Tuning a minibinder against a glutamyl-tRNA synthetase

The surface this binder covers is mostly helical and rich in arginine and lysine, with leucine and aromatic side chains lying among the charges. It belongs to a glutamyl-tRNA synthetase from Microbotryomycetes, and the sequence here may be a single domain of the enzyme. The binder has 63 residues and four helices.

Target sequence: MSNNPADDYPSTAAFTPTSRFLVALSSFRAMHLRDPSSPTTAADEPAPAPAPGASTPSLRYHSTLELYARKLSALSTVDALRRGPGEALLLAAASQHVRRWERPRKDYAEGLSGYKMWRTALNKFHADIAHDVMRQAGYVEDDEGDAELFGRVRDLLLKKTLQRAPLPEREDELKDPEAHLFEDAVCCTFLHLEFTQFASSFAGDRDKLVRLVAKTWAKMGPLGRGVAVQELVGKLGDEERQVVLDAVKGAGAAAA

Starting binder: SNKELLDKLLDVYEDDPDNGEDAKIIKKIIDSVNDEEDFNKALKKMGFKSKEEAEKFLKEEEE

In silico complex, binder last:
């Protein structure tokens, strides 16, 4: 009999890479390398590259997401997550946006209903690819342990277990701390790779940018918020940093 | 209020960089809304048949 949270989250158990895990990762990386998108110009890139061999936007994104999934796991206050990162988490991080360019927004109906259909179709598309890659790599759908891995990867990619804001101040009060850790890694990856360009598109409407950042902050758990403040916000330009600080302060006031 | 609803709907567009061009078009429409007829036209441009449908959409987005 076990009431241990680690027993409730088998994907968070300590993990030693197997040959099938490495085959799956190789397949995802091969797909990321086929990304036809233009790389970010050198003028827009900070001095450090996020990972060796990042030669396409998709590979750079997923390499950075893996790094944040690992970083957040190591900093987690939940023992099971700190012993990780687990196999399902790493497979989800490797596939979260796999082949996203094959489902461009323009192929879907205009308006917010079309946007929602596009987002739903994207999430399913990524989850189905991850499932197929795992199967081809040697994971066995009707094996009890592997069935749990298939299901966990899918749940992470479809965001099935995230709870609504406001989120608790402690990780161990979250219903699914690993799912929120993954969402935090996605947010940190955005802040690291894309925020400066995103922010520049709102030049002249600072209040809007503050409001949008506050929405992102509101959905982050305590672990991601800590990393963002301690490691990412300080690397922003002065105005961008002040926008983030205002958004954090405003989110607290709006919540009151 | 109708203004608050439209602002929240615009935020959904703007929260995703892939919607940048759509967001600009929608913002111009929202800025031109002066009465209930304009409001209903803005909702229709966003893909909603009614205020109730748009409110349901936002509730689902917040969850």
């Amino acid at each position: 009999m076990s009431n241990n949270p680690a027993d409730d989250y088998p994907s968070t158990a300590a993990f030693t890479p197997t040959s099938r895990f490495l085959v799956a990762l190789s397949s995802f990386r091969a797909m990321h390398l086929r990304d036809p998108s233009s790389p970010t110009t050198a003028a827009d890139e900070p001095a450090p590259a996020p990972a060796p061999g990042a030669s396409t936007p998709s590979l750079r994104y997923h390499s950075t997401l893996e790094l944040y999934a690992r970083k957040l796991s190591a900093l987690s206050t939940v023992d099971a997550l700190r012993r990780g990162p687990g196999e399902a988490l790493l497979l989800a991080a490797a596939s979260q946006h796999v082949r996203r360019w094959e489902r461009p927004r323009k192929d879907y109906a205009e308006g917010l209903s079309g946007y929602k259909m596009w987002r739903t179709a994207l999430n399913k598309f990524h989850a189905d690819i991850a499932h197929d890659v795992m199967r081809q790599a040697g994971y066995v759908e009707d094996d009890e342990g592997d069935a749990e891995l298939f299901g966990r990867v899918r749940d992470l990619l479809l965001k099935k277990t995230l709870q609504r804001a406001p989120l608790p101040e402690r990780e161990d009060e979250l219903k699914d701390p690993e799912a929120h850790l993954f969402e935090d890694a996605v947010c940190c990856t955005f802040l690291h790779l894309e925020f400066t360009q995103f922010a520049s598109s709102f030049a002249g409407d600072r209040d809007k940018l503050v409001r949008l950042v506050a929405k992102t902050w509101a959905k982050m758990g305590p672990l991601g918020r800590g990393v963002a403040v301690q490691e990412l916000v300080g690397k922003l330009g002065d105005e961008e940093r002040q926008v983030v600080l205002d958004a954090v302060k405003g989110a607290g006031a709006a919540a009151a | 209020s109708n203004k608050e609803l439209l602002d929240k709907l615009l935020d959904v567009y703007e929260d995703d960089p892939d919607n940048g061009e759509d967001a600009k078009i929608i913002k111009k429409i929202i800025d031109s809304v002066n009465d209930e007829e304009d409001f209903n036209k803005a909702l229709k441009k966003m893909g909603f048949k009614s205020k109730e449908e748009a409110e349901k959409f936002l509730k689902e987005e917040e969850e």

Every structure and binding outcome below is a prediction from a modeled interface, not a measurement. Each mutant is built on the best design so far and compared with it. Substitutions are always in the binder.

1. What does M46R, in the binder's third helix, do? Prediction: it weakens binding. Met46 forms a backbone-to-backbone hydrogen bond with the target's Leu112, while the arginine mutant has no reliable placement. Arginine has the same backbone groups, so the trouble may be a charged side chain beside a hydrophobic one. Met46 stays.

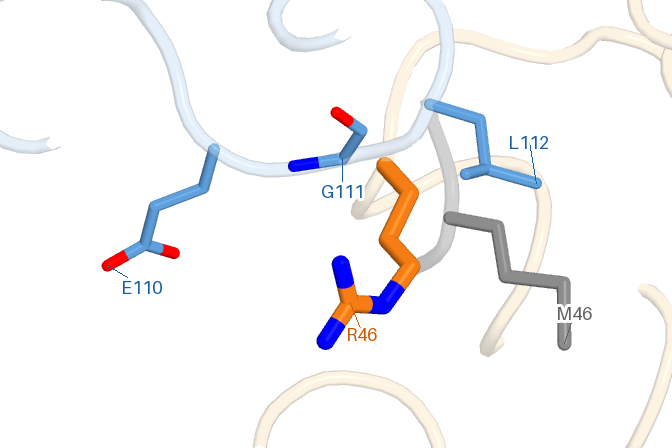
M46R overlaid on the earlier pose near target Glu110, Gly111 and Leu112, with the old side chain gray, the new one orange and target residues blue. Each close-up shows one of several predicted models, with close polar atoms joined by dashes; only those that persist from model to model count as bonds in the text.

2. How does Y13F+D15E+N19F+E61L fare? Prediction: the calculation disfavors it. The binder gives up Tyr13's hydroxyl, which hydrogen bonds to the backbone of target Leu112, and Asn19's amide, which bonds to target Arg105. Asp15 and Glu61 only graze the target. With no dependable pose, the blame cannot be assigned, and the set is dropped.

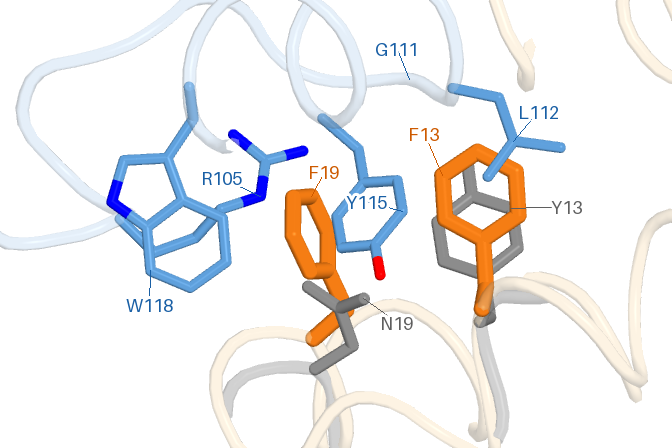
Y13F and N19F overlaid on the earlier pose, with target Arg105, Leu112 and Tyr115.

3. What about D18E, in the loop after the binder's first helix? Prediction: binding strengthens. Like aspartate, glutamate forms a salt bridge with target Arg100 and rests against Trp118. Its extra methylene may make that reach easier, but the contacts show no clear gain, and binder Tyr13 even loses its hydrogen bond to target Leu112. Glu18 is carried forward.

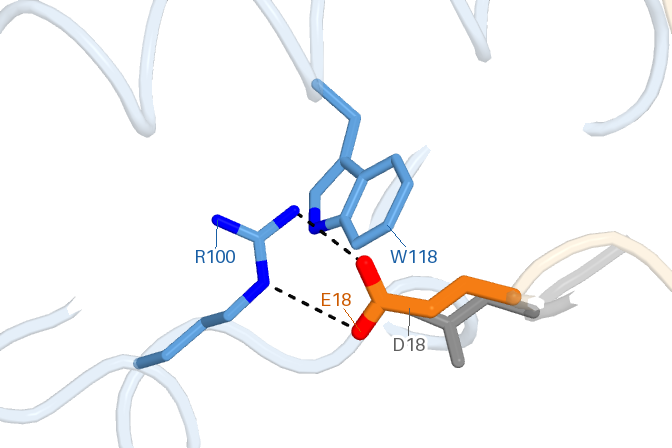
D18E with target Arg100 and Trp118.

4. How does the same swap play out in the first helix, as D11E? Prediction: the mutant is less likely to bind, by the model. Asp11 pairs with target Arg211. Glutamate keeps the charge, yet the complex cannot be placed with confidence, so the contacts offer no explanation. Asp11 stays.

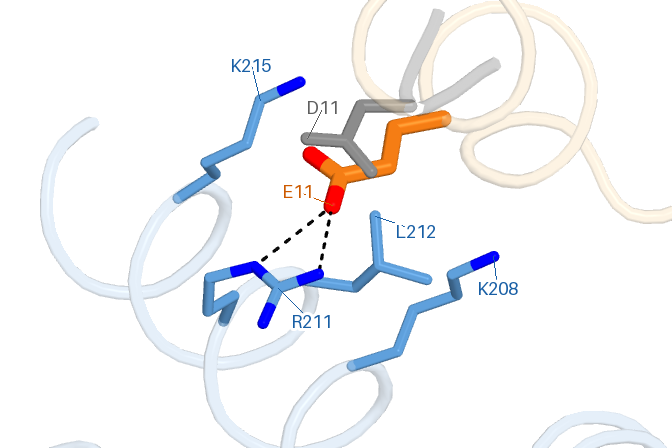
D11E with target Lys208, Arg211, Leu212 and Lys215.

5. What follows from E18Q in the binder's loop? Prediction: binding weakens sharply. Glutamine is about the size of glutamate but neutral, so it cannot keep the salt bridge to target Arg100, and no trustworthy pose emerges. Since both acids do better here, negative charge seems to matter more than length. Glu18 remains.

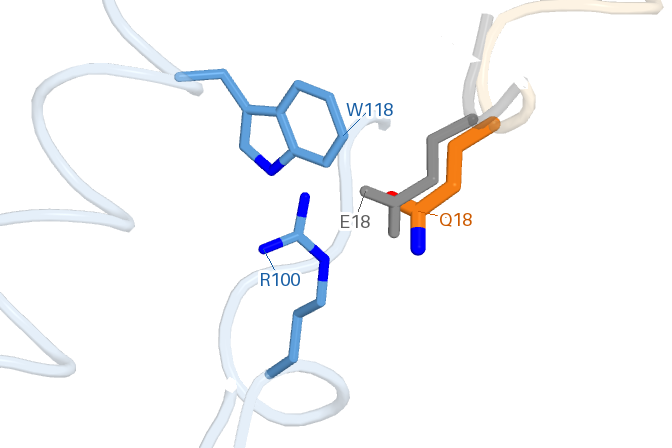
E18Q with target Arg100 and Trp118.

6. How does N19R+F57R+E61Q+E62A compare? Prediction: it is strongly disfavored. Binder Asn19 lies against target Tyr115, and Phe57 against Leu112 and Lys116, while the two glutamates make little contact. Adding arginines and removing acids plausibly suits this positive surface poorly, but the mutant's placement is uncertain and no substitution is isolated. None is kept.

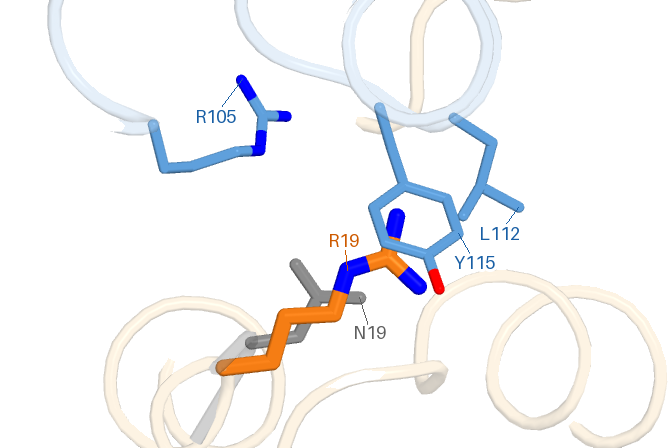
N19R overlaid on the earlier pose, with target Arg105, Leu112 and Tyr115.

7. Back in the third helix, what does M46F do? Prediction: the calculation favors it. Phe46 keeps the backbone hydrogen bond to target Leu112, adds one to Ser113 and sets its ring against the leucine. That hydrophobic cover probably helps in a way arginine could not. Elsewhere, binder Asp11 and Asp15 engage target Lys208 and Tyr13 bonds to the Gly111 backbone, while the Asp16 and Glu18 salt bridges to target Arg119 and Arg100 lapse. Phe46 joins the best design so far.

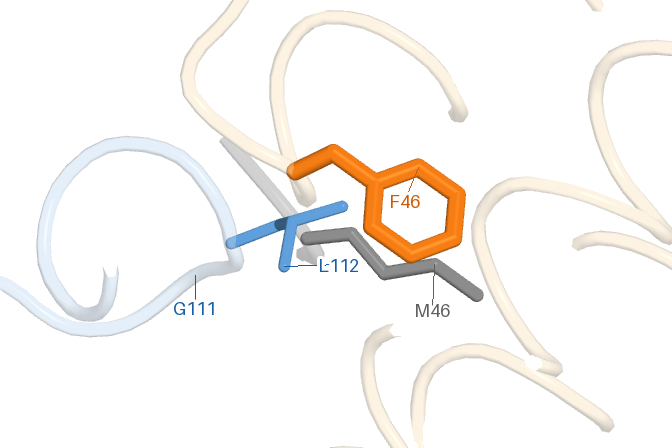
M46F with target Gly111 and Leu112.

8. With Phe46 in place, how does D11E fare? Prediction: the mutant is far less likely to bind. Asp11 now pairs with target Lys208, Arg211 and Lys215, and its backbone also bonds to Lys208. A longer acid might disturb that arrangement in this particular design, though there is no reliable pose to check. Asp11 is retained.

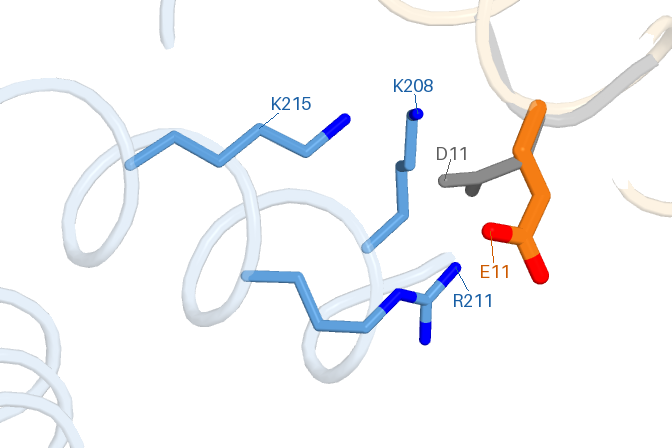
D11E overlaid on the earlier pose, with target Lys208, Arg211 and Lys215.

9. What comes of D15K+N19A+G20Q+D22E, spanning the end of the first helix to the start of the second? Prediction: binding strengthens. Binder Asp22 sat near the like-charged target Glu110 while bonding to the Gly111 backbone; Glu22 instead forms a salt bridge with Arg105. Gln20 reaches target Phe198, which glycine did not, and Ala19 stays against Tyr115. Lys15 gives up aspartate's salt bridges to target Lys208 and Lys215, and Asp11 also lets go of Lys208. The new contacts may outweigh those losses, but credit belongs to the set, which is carried forward whole.

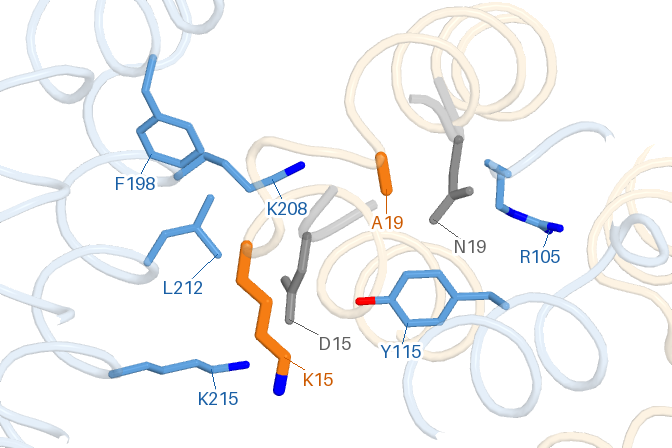
D15K and N19A with target Arg105, Tyr115, Phe198, Lys208 and Lys215.

10. What is the effect of L9Y, in the binder's first helix? Prediction: it is disfavored. Tyrosine touches target Leu112 just as leucine does, but its neighbors suffer. Binder Val12 loses contact with Leu112, Tyr13 loses its bond to the Gly111 backbone, and Phe46 loses its backbone bond to Leu112. The larger ring probably crowds this cluster, and Leu9 stays.

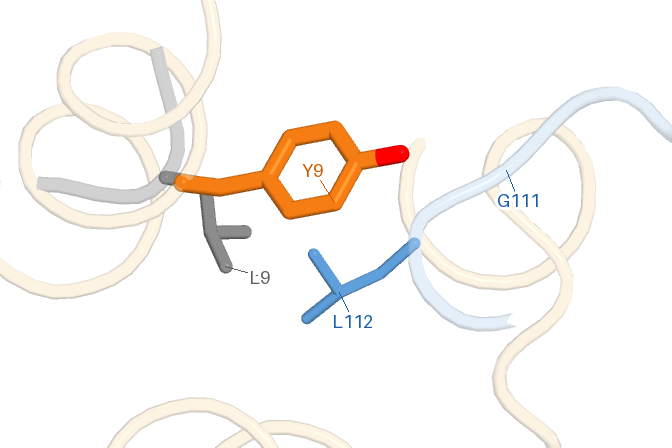
L9Y with target Gly111 and Leu112.

11. How does D11E+N34S+D35N+F57W turn out? Prediction: it is more likely to bind, by the model. Glu11 keeps aspartate's salt bridges to target Arg211 and Lys215 and its contact with Leu212. Trp57, in the fourth helix, covers target Leu112 and Lys116 as phenylalanine did, perhaps more fully. Binder loop positions 34 and 35 make no lasting target contact. D11E alone was disfavored in earlier designs, so its effect may depend on context, or its companions may compensate. All four are kept.

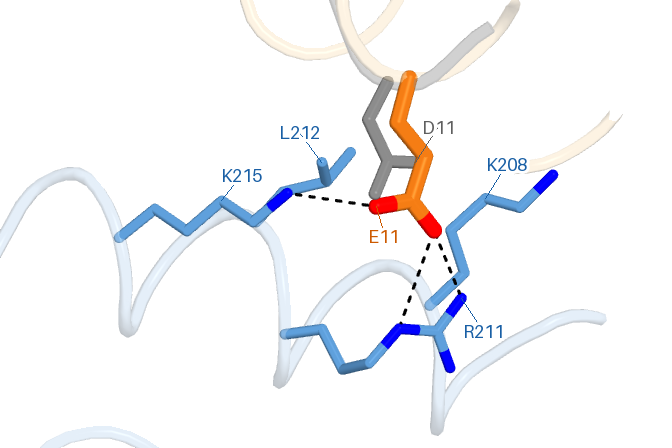
D11E with target Lys208, Arg211, Leu212 and Lys215.

12. What does Y13F do on its own? Prediction: it weakens binding. The ring still lies against target Leu112 and Tyr115, but the hydrogen bonds to the backbone of Gly111 and Leu112 disappear. Only a hydroxyl separates these side chains, which suggests that it helps anchor the binder's first helix. Tyr13 is retained.

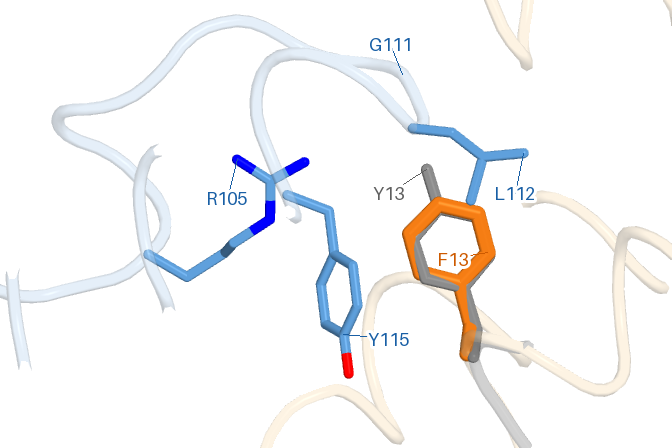
Y13F with target Arg105, Gly111, Leu112 and Tyr115.

13. What about E63Q, at the binder's C-terminus? Prediction: binding is essentially unchanged. Either residue hydrogen bonds to target Arg164 through its own backbone, which probably explains why the side-chain charge matters little. The best design so far keeps Glu63.

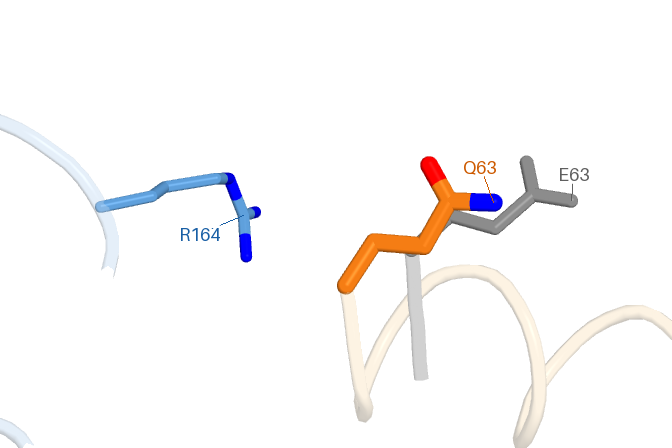
E63Q with target Arg164.

14. How does D16V+E22Q+F46L+E63M compare? Prediction: the calculation strongly disfavors it. Valine cannot reproduce binder Asp16's hydrogen bond to target Tyr115 or its salt bridge to Arg119. Gln22 lacks the charge that pairs with target Arg105, and Leu46 removes a ring from Leu112. Position 63 makes only a backbone contact. The complex is too uncertain to separate these effects, and the set is discarded.

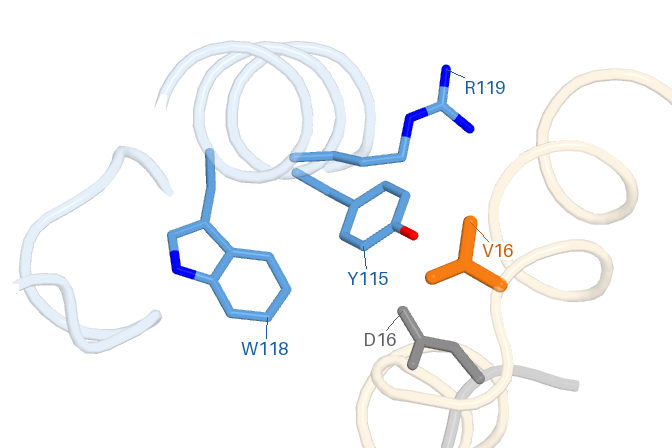
D16V with target Tyr115, Trp118 and Arg119.

15. And E14L+K24H+F46V+E61Q? Prediction: binding is much weaker. Binder Glu14 pairs with target Lys208 and leans on Phe202, Glu61 pairs with Lys116, and Phe46 covers Leu112; Lys24 merely brushes Ser201. Losing those acids and the ring could each contribute, but the model finds no convincing placement. Nothing is carried forward.

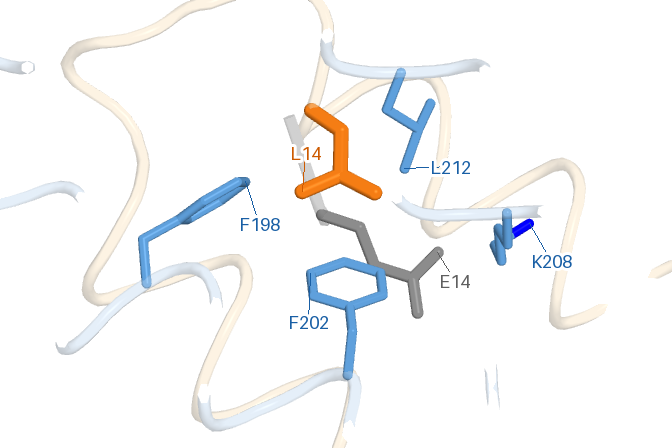
E14L with target Phe198, Phe202, Lys208 and Leu212.

16. What does L10E do in the binder's first helix? Prediction: the mutant is far less likely to bind. Leu10 hardly touches target Lys208, whereas glutamate forms a salt bridge with it, so the interface contacts do not explain the result. Leucine may support the binder's own fold in a way a charged residue cannot. Leu10 stays.

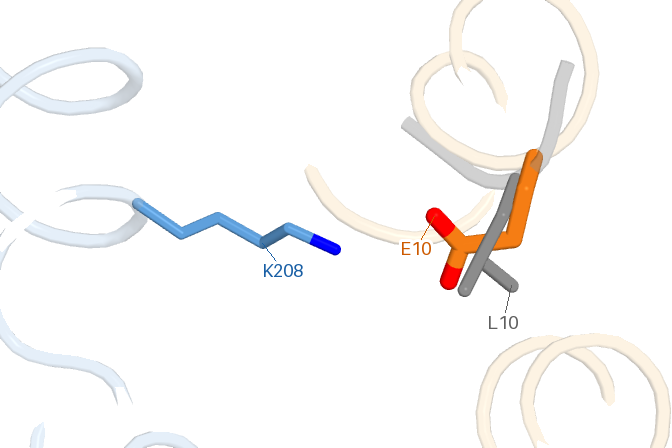
L10E with target Lys208.

17. What happens next door with E11L? Prediction: the calculation finds little difference. Leucine gives up the salt bridges to target Arg211 and Lys215 and instead nestles against Lys208, Leu212 and Lys215. Lysine has a long hydrocarbon stem, so nonpolar contact may make up for the lost charge pairing. Glu11 is kept.

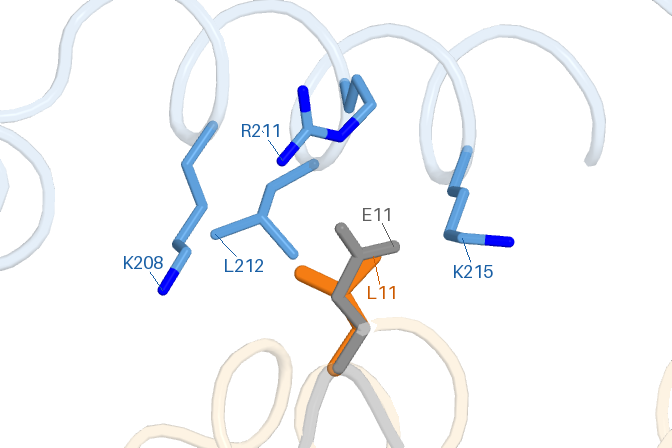
E11L with target Lys208, Arg211, Leu212 and Lys215.

The best design overall is mutant 11, which differs from the start by D11E+D15K+D18E+N19A+G20Q+D22E+N34S+D35N+M46F+F57W. It is predicted to bind far better than the starting design, and its interface is modeled with confidence.

Final binder: SNKELLDKLLEVYEKDPEAQEEAKIIKKIIDSVSNEEDFNKALKKFGFKSKEEAEKWLKEEEE

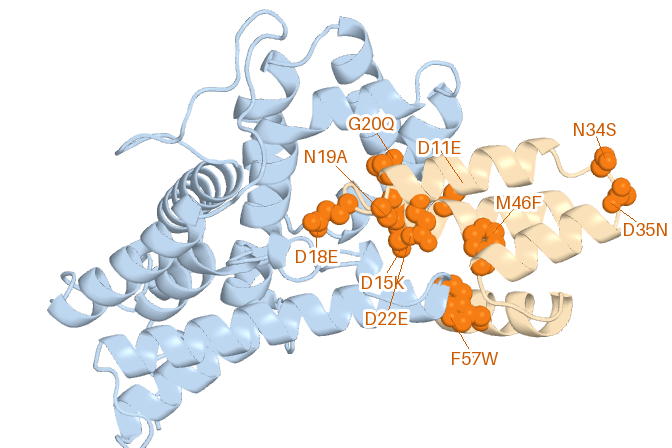
The whole final complex, with the target pale blue, the binder pale orange and side chains that differ from the start as orange spheres.

What does this target want from a binder? The predictions favor a hydrophobic cluster around target Leu112, supplied by binder Leu9, Val12, Tyr13, Phe46, Phe48 and Trp57. Within it they prefer leucine to tyrosine at 9, phenylalanine to methionine or arginine at 46, and a tyrosine at 13 whose hydroxyl can reach the target backbone. Nearby, binder Pro17 rests on target Phe190 and Phe198, with Gln20 also on Phe198.

Around these contacts, the predictions favor acids facing the target's positive charges. The clearest case is binder Glu18, paired with target Arg100 and Arg119. Glu14 meets Lys208, Asp16 meets Arg119, Glu22 meets Arg105 and Glu61 meets Lys116, though these four were changed only in groups. There is more freedom at binder position 11, where leucine does about as well as glutamate, and at 63, where glutamine does too.

The calculations argue against neutralizing position 18, crowding the Leu112 cluster or putting arginine into it. They also disfavor trading Leu10 for an acid, even though that adds a salt bridge.